Student: The binder covers a mostly helical surface of the target, a regulator of competence-specific genes from Comamonadaceae, along with a histidine-bearing loop between helices.

The target sequence is: MTPPPASLPGLDPLARHMLARAGIHSLQELRALGSVEAYVRAQAANVHVGLPLLWSLEAVLTGQPWRQVEREHRARLLRALACTPRQACARTSKTIAARA

The starting antibody Fv is: VH: DVQLQESGPSLVKPSQTLSLTCSVTGDLIIFIVWSWIRKFPGNRLEYMGFVGFRGRTFYNPSLKSRISITRDTSKNQYYLDLNSVTTEDTATYYCANSIFEYWGQGTLVTVSA VL: DIVLTQSPATLSVTPGNSVSLSCRASQSDIRLLHWYQQKSHESPRLLIKYASQRVSGIPSRFSGSGSGTDFTLSINSVETEDFGMYFCQQAETFPITFGGGTKLEIK

Structure prediction before any mutation:
């Protein structure tokens, strides 16, 4: 048995459950993916995943409180979420800009 | 606030395709999974499927060969097509967001000759 | 498919009294369990998400409890506006399924 992986501190048990269903079990895995890609995988595995999970994932990775992420990083994260792997993520959609 | 409204015909003949539109207004709508749900006479609810923010779809296996859910993000519209309908498809059809916090008003579709 | 069995099918209550509505799942370890209210001629309204988390704006007289296979929606001191249909719903396993509903009506 390998040592238990590092926990996902800063995430409540429900968030950890949703990530586990998407194959994400450790902070190392979460850090390697980043908050946006981890959220995309969680949403694919859990139809009922909402944006609060995205804020929580970013909060864990940056050490910021969840609500601060929602207030201050919303527009950046939504732009990244809207981009495909082949598209530049720096471009702003009208909807994303309206909420920044 | 997010607002959803279903639109489409209220009467469809058997063997035709039922086509509905969900028009959405509000914040963050392109980042949300949008679902179609129907309520049969007798209060039975059935989840039909969804389309996600990157165009990914999931369909209830009971409907997989007949159902198509698509979107037009430039119009903030989400579409349901259900092929080869029968009278058993008579129901009230709803669109809703990913955790069903926001629902449309519902539209009754009757399948009848 | 996960079957959700709601009981009773109909519950008659005098306003001011408290009630409990049951939802039982056919498989264990359900965590993504939600409760909805649907009044006549209205769309469903989300009350409780994740078994016990009350949605913002829902009166505190509504609460959810349970885990695993057995879940309960409680309404303390029922008000006349509370009458209607109540559905539980699971999103743990695709396809998403709903319970058959409990009708809450005036006694």
């Amino acid at each position: 048995m390998t040592p238990p992986p590092a926990s996902l501190p800063g995430l409540d048990p429900l968030a950890r459950h949703m990530l586990a269903r998407a194959g994400i079990h450790s902070l190392q895995e979460l850090r390697a993916l980043g908050s946006v890609e981890a959220y995309v995988r969680a949403q694919a595995a859990n139809v009922h995943v909402g944006l609060p999970l995205l804020w929580s994932l970013e909060a864990v990775l940056t050490g910021q409180p969840w609500r601060q992420v929602e207030r201050e990083h919303r527009a950046r994260l939504l732009r990244a979420l809207a981009c495909t792997p082949r598209q530049a993520c720096a471009r702003t959609s009208k909807t994303i800009a309206a909420r920044a | 606030d997010v607002q959803l409204q279903e639109s489409g015909p209220s009467l469809v003949k058997p063997s035709q395709t039922l086509s509905l539109t969900c028009s959405v207004t509000g914040d963050l709508i392109i980042f949300i999974v949008w679902s179609w749900i129907r309520k049969f006479p007798g209060n039975r609810l059935e989840y039909m499927g969804f389309v996600g923010f990157r165009g990914r779809t999931f369909y209830n296996p009971s409907l997989k060969s007949r159902i198509s859910i698509t979107r037009d993000t430039s119009k903030n519209q989400y579409y349901l097509d259900l092929n080869s309908v029968t009278t058993e498809d008579t129901a009230t059809y709803y669109c809703a967001n990913s955790i069903f916090e926001y629902w449309g008003q519902g539209t009754l579709v009757t399948v009848s000759a | 498919d996960i079957v959700l069995t709601q009981s009773p099918a109909t519950l008659s209550v005098t306003p001011g009294n408290s009630v409990s509505l049951s939802c039982r799942a056919s498989q264990s370890d359900i965590r993504l369990l939600h409760w909805y209210q649907q009044k006549s001629h209205e769309s469903p309204r989300l009350l409780i998400k994740y078994a016990s988390q009350r949605v913002s704006g829902i009166p505190s007289r509504f609460s959810g409890s349970g885990s695993g296979t057995d879940f309960t929606l409680s309404i303390n001191s029922v008000e006349t506006e509370d009458f209607g249909m109540y559905f539980c719903q699971q999103a743990e396993t695709f396809p998403i399924t709903f319970g058959g509903g409990t009708k809450l009506e005036i006694k």

Tutor: Every structure and binding effect here comes from computation, not measurement. Numbering is sequential along each chain. Binder residues are marked heavy or light, and unmarked residues are the target's.

Student: The first variant is heavy F53V+R54Y+S98V with light E92D. Originally, heavy F53 touches V40, Q43 and L81, heavy R54 hydrogen-bonds to the L81 and C83 backbones, heavy S98 bonds to H48, and light E92 engages H17 and R21.

Tutor: Computed binding goes down. No reliable pose emerges, so contacts cannot explain why. The start remains the incumbent, our best design so far.

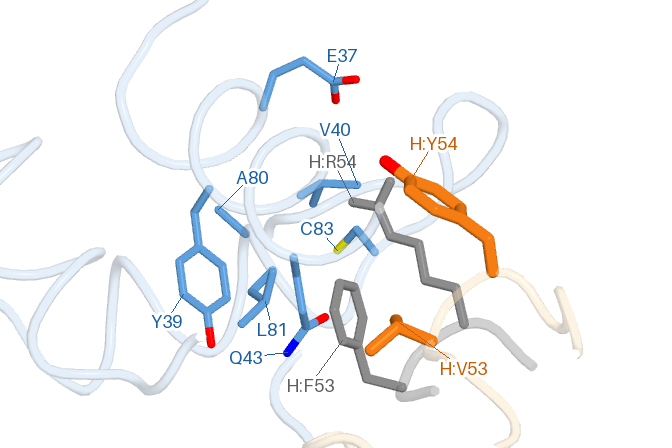
Heavy R54Y+F53V laid onto the earlier pose near V40, Q43 and L81, with old side chains gray, new ones orange and target residues blue. Only one of the repeated predictions is pictured each time, with dashes for its possible hydrogen bonds; the text goes by what most predictions agree on, which may be fewer bonds.

Student: What about light Y50M? The tyrosine rests against L14 and bonds to the H48 backbone.

Tutor: It is predicted to weaken binding. The pose is uncertain, though losing the ring and hydroxyl may matter.

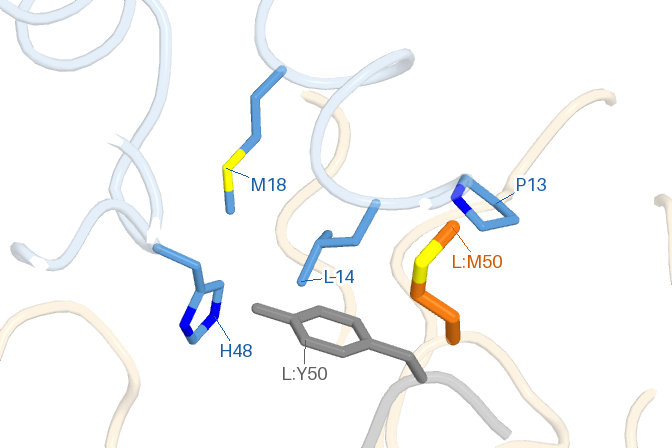
Light Y50M near L14, M18 and H48.

Student: And heavy G52T+F53V? The glycine has no stable contact, while the phenylalanine meets V40, Q43 and L81.

Tutor: Computed binding goes up, making this the incumbent. Heavy T52 grazes Q43, and heavy V53 keeps Q43 and L81 while adding a backbone hydrogen bond to Q43. Heavy F58 reaches A44, and heavy S98 bonds to the V49 backbone. The binder loop may seat better, but neither mutation is isolated.

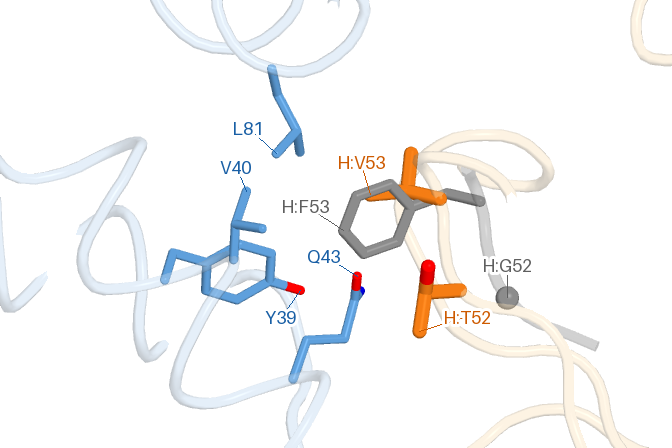
Heavy G52T+F53V near V40, Q43 and L81.

Student: Take heavy I32W+V53Y+F58M with light E92D. In order, the old residues skim Y39, Q43 and L51; hold Q43 and L81; touch A44; and engage H17 and R21.

Tutor: Computed binding goes down sharply, with no dependable pose. The larger rings might crowd the Q43 area, but that is conjecture.

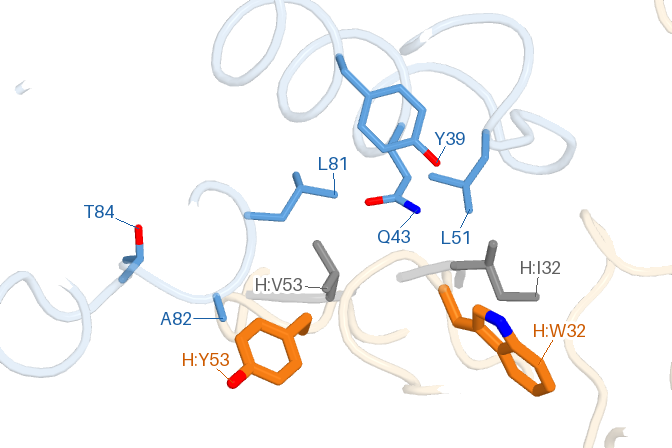
Heavy I32W+V53Y near Y39, Q43 and L81.

Student: How about heavy V33W+F100Y with light Y50E+I96L? Heavy V33 contacts Q43, heavy F100 meets V47 and H48, light Y50 covers L14 and M18, and light I96 touches V47.

Tutor: This is predicted to weaken binding greatly. The binder cannot be placed with confidence, so excess bulk or a charge against nonpolar residues are only possibilities.

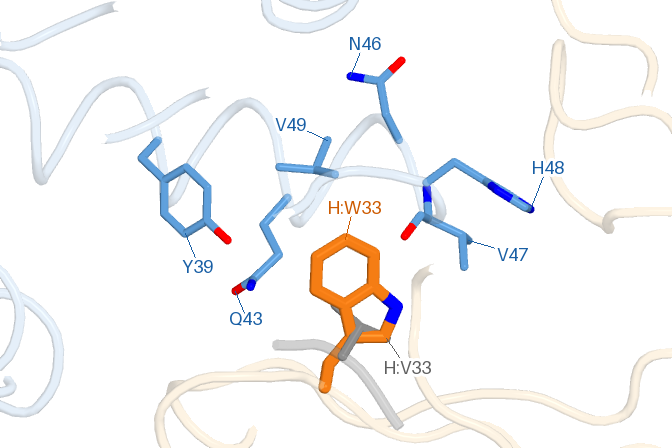
Heavy V33W laid onto the earlier pose near Q43, V47 and H48.

Student: What does heavy V33N do alone, replacing that valine against Q43?

Tutor: It is predicted to strengthen binding and is kept. The asparagine still lies against Q43, but now hydrogen-bonds to its side chain and to the Q43 and V47 backbones. A small amide probably satisfies polar groups that valine cannot.

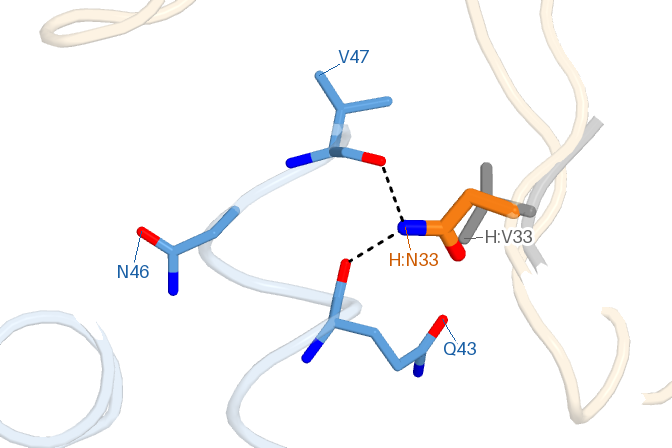
Heavy V33N near Q43, N46 and V47.

Student: Next is heavy R54N with light R31K. Heavy R54 now forms a salt bridge with E37, touches V40 and T84, and bonds to the A80 and L81 backbones. Light R31 leans on H17.

Tutor: Computed binding goes down a long way. Light K31 retains H17, but heavy N54 only brushes V40, T84 and P85, and heavy N33 loses its V47 bond. Losing the heavy arginine's reach and charge is the likelier cause.

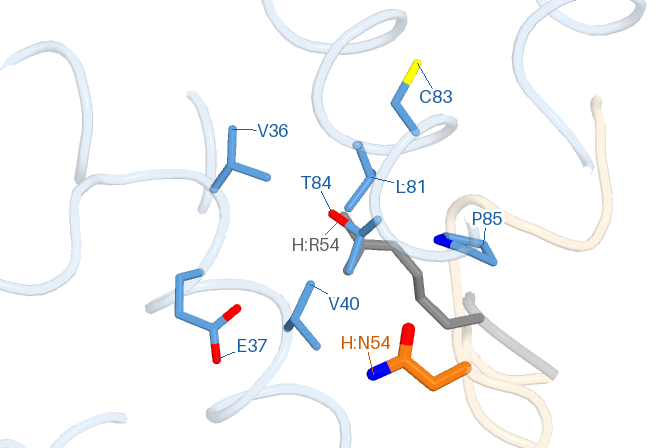
Heavy R54N near E37, V40 and T84.

Student: Consider heavy V53A+I99E with light R31L+E92L. Heavy V53 holds Q43 and L81, heavy I99 touches H48, both light residues meet H17, and light E92 pairs with R21.

Tutor: Together they are predicted to weaken binding severely. Heavy A53 and E99 make only glancing contacts, light L31 has no steady partner, and light L92 merely rests on H17. The salt bridges to R21 and E37 both vanish, so several losses probably add up.

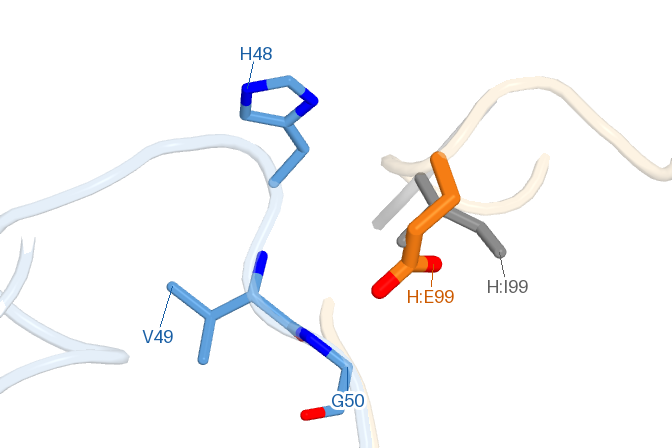
Heavy I99E near H48, V49 and G50.

Student: And light L32F+F94R? The leucine touches R21, and the phenylalanine has no lasting contact.

Tutor: Computed binding goes up, and both mutations join the incumbent. Light F32 spreads across H17, M18, R21 and N46, while light R94 bonds to the A44 backbone. Broader packing, the new bond or both could be responsible.

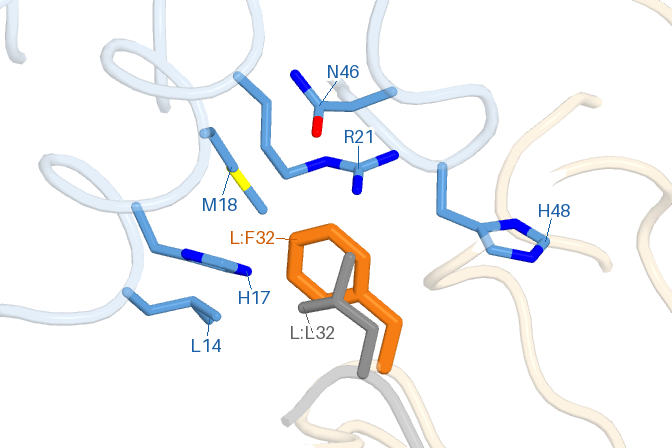
Light L32F near H17, M18, R21 and N46.

Student: What of heavy I30R with light T93G? The isoleucine touches A82, while the threonine holds nothing consistently.

Tutor: Computed binding is about level, so the incumbent stays. Neither new residue finds a steady partner, and gains and losses elsewhere may cancel.

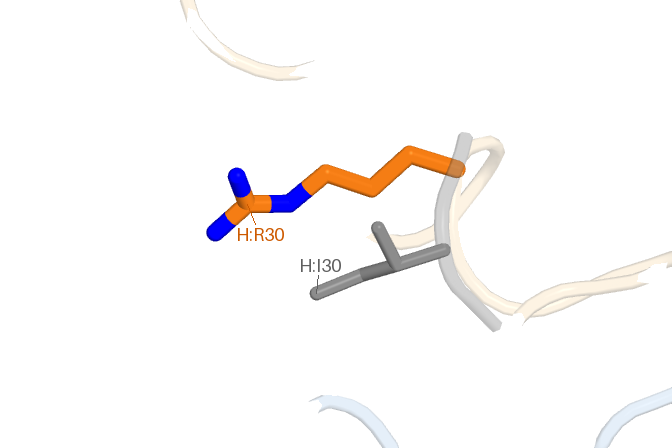
Heavy I30R, with the old binder laid onto the new pose and no target residue near enough to draw.

Student: Then heavy G26Y+F50V? The glycine grazes R99, and the phenylalanine sits against V47.

Tutor: Computed binding goes down steeply. Neither replacement keeps a stable contact, and heavy N33 loses its packing and backbone bond with Q43, though it regains the side-chain bond. Valine may be too short to reach V47, but the tyrosine could also contribute.

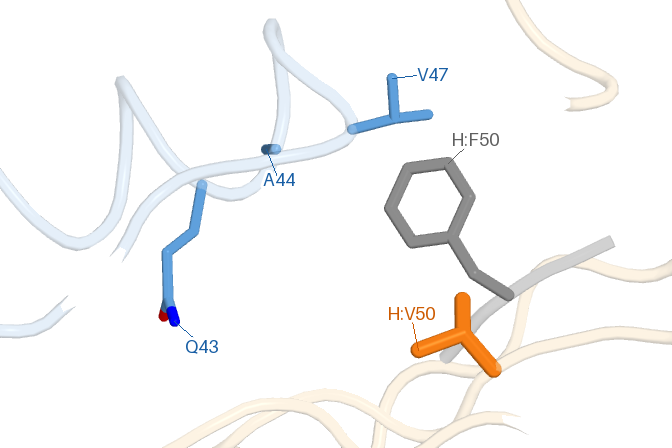
Heavy F50V near Q43, A44 and V47.

Student: How does light F32V+E92D fare? The ring spans H17, M18, R21 and N46, and the glutamate bonds to H17 and R21.

Tutor: The pair is predicted to weaken binding substantially. Light V32 touches only H48, and light D92 keeps the hydrogen bonds but loses the R21 salt bridge. Both side chains seem too short.

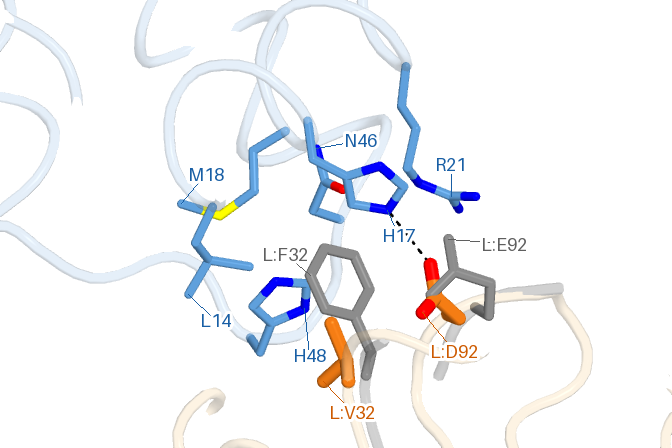
Light F32V+E92D near H17, M18, R21 and H48.

Student: And heavy R56E with light F32Q? The arginine just brushes A44, and the ring covers that same patch.

Tutor: Computed binding goes down by a wide margin. Heavy E56 still brushes A44, while light Q32 trades the packing for a hydrogen bond to N46. That suggests the ring matters, although the charge reversal may hurt too.

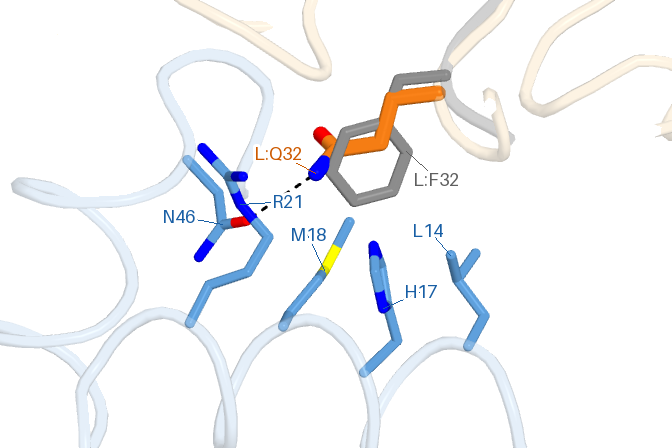
Light F32Q near M18, R21 and N46.

Student: Now heavy I30R+I32T with light T93G+P95T. Heavy I30 touches A82, heavy I32 skims Y39, V49, G50 and L51, and neither light residue has a steady contact.

Tutor: This variant is predicted to strengthen binding and becomes the incumbent. Heavy R30 and T32 keep similar contacts, light T95 has no steady partner, and light G93 forms a backbone-to-backbone hydrogen bond with V47. Heavy N33 gains the N46 backbone, though light F32 leaves R21. Since heavy I30R with light T93G is neutral, one or both threonines seem necessary. Perhaps removing the proline lets that binder loop approach V47.

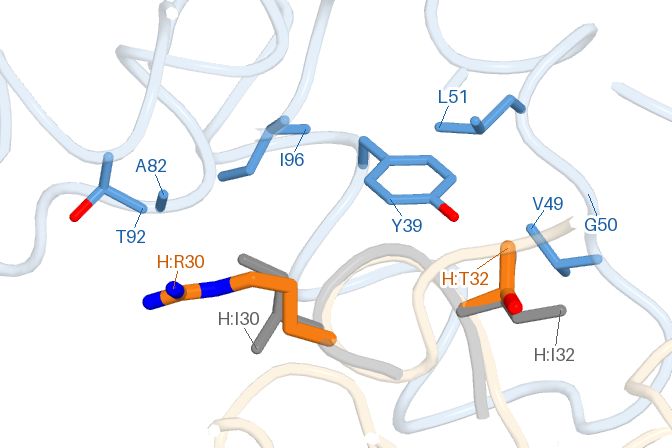
Heavy I30R+I32T near Y39, L51 and A82.

Student: What about heavy R30L, where the arginine rests on A82?

Tutor: Computed binding is essentially unchanged, and the incumbent stands. Leucine also rests on A82, suggesting that charge matters little here.

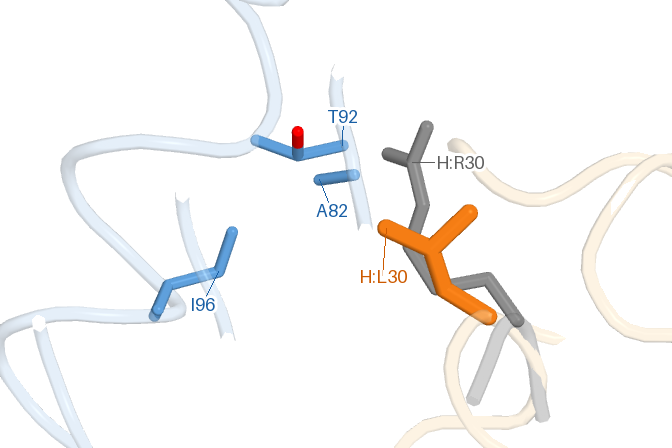
Heavy R30L near A82, T92 and I96.

Student: Which design is best overall?

Tutor: The incumbent, with heavy I30R+I32T+V33N+G52T+F53V and light L32F+T93G+F94R+P95T. Its predicted binding is far stronger than the start's, and its interface is confidently modelled.

Its sequence is: VH: DVQLQESGPSLVKPSQTLSLTCSVTGDLIRFTNWSWIRKFPGNRLEYMGFVTVRGRTFYNPSLKSRISITRDTSKNQYYLDLNSVTTEDTATYYCANSIFEYWGQGTLVTVSA VL: DIVLTQSPATLSVTPGNSVSLSCRASQSDIRFLHWYQQKSHESPRLLIKYASQRVSGIPSRFSGSGSGTDFTLSINSVETEDFGMYFCQQAEGRTITFGGGTKLEIK

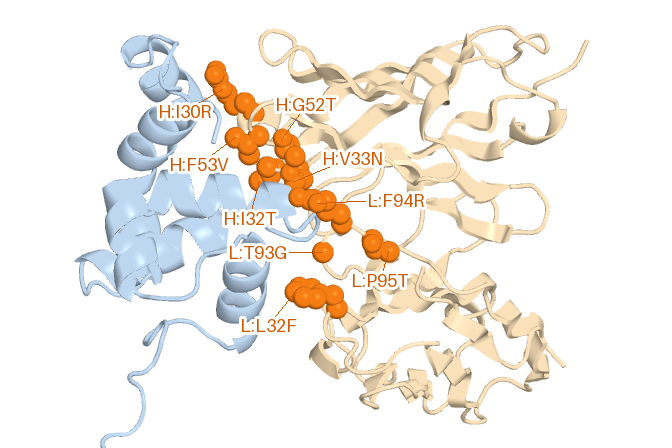
The whole final complex, with the target pale blue, the binder pale orange and side chains differing from the start as orange spheres.

Student: So what does this target want from a binder?

Tutor: The predictions favor hydrogen bonds to the backbone from Q43 to V47. A small amide at heavy 33 has the clearest support, with light G93 and R94 adding bonds. Nonpolar side chains surround them: heavy F50, I99 and F100 against V47 or H48, and heavy F31 and compact V53 against L81.

At the flanks, they favor aromatic rings at light 32 and 50 near L14, and long charged side chains, with heavy R54 reaching E37 and light E92 reaching R21. Heavy 30 tolerates variety. They disfavor shortening those charged residues, removing the rings at heavy 50, light 32 or light 50, and adding bulky aromatics around Q43, though most of these warnings rest on combined mutations.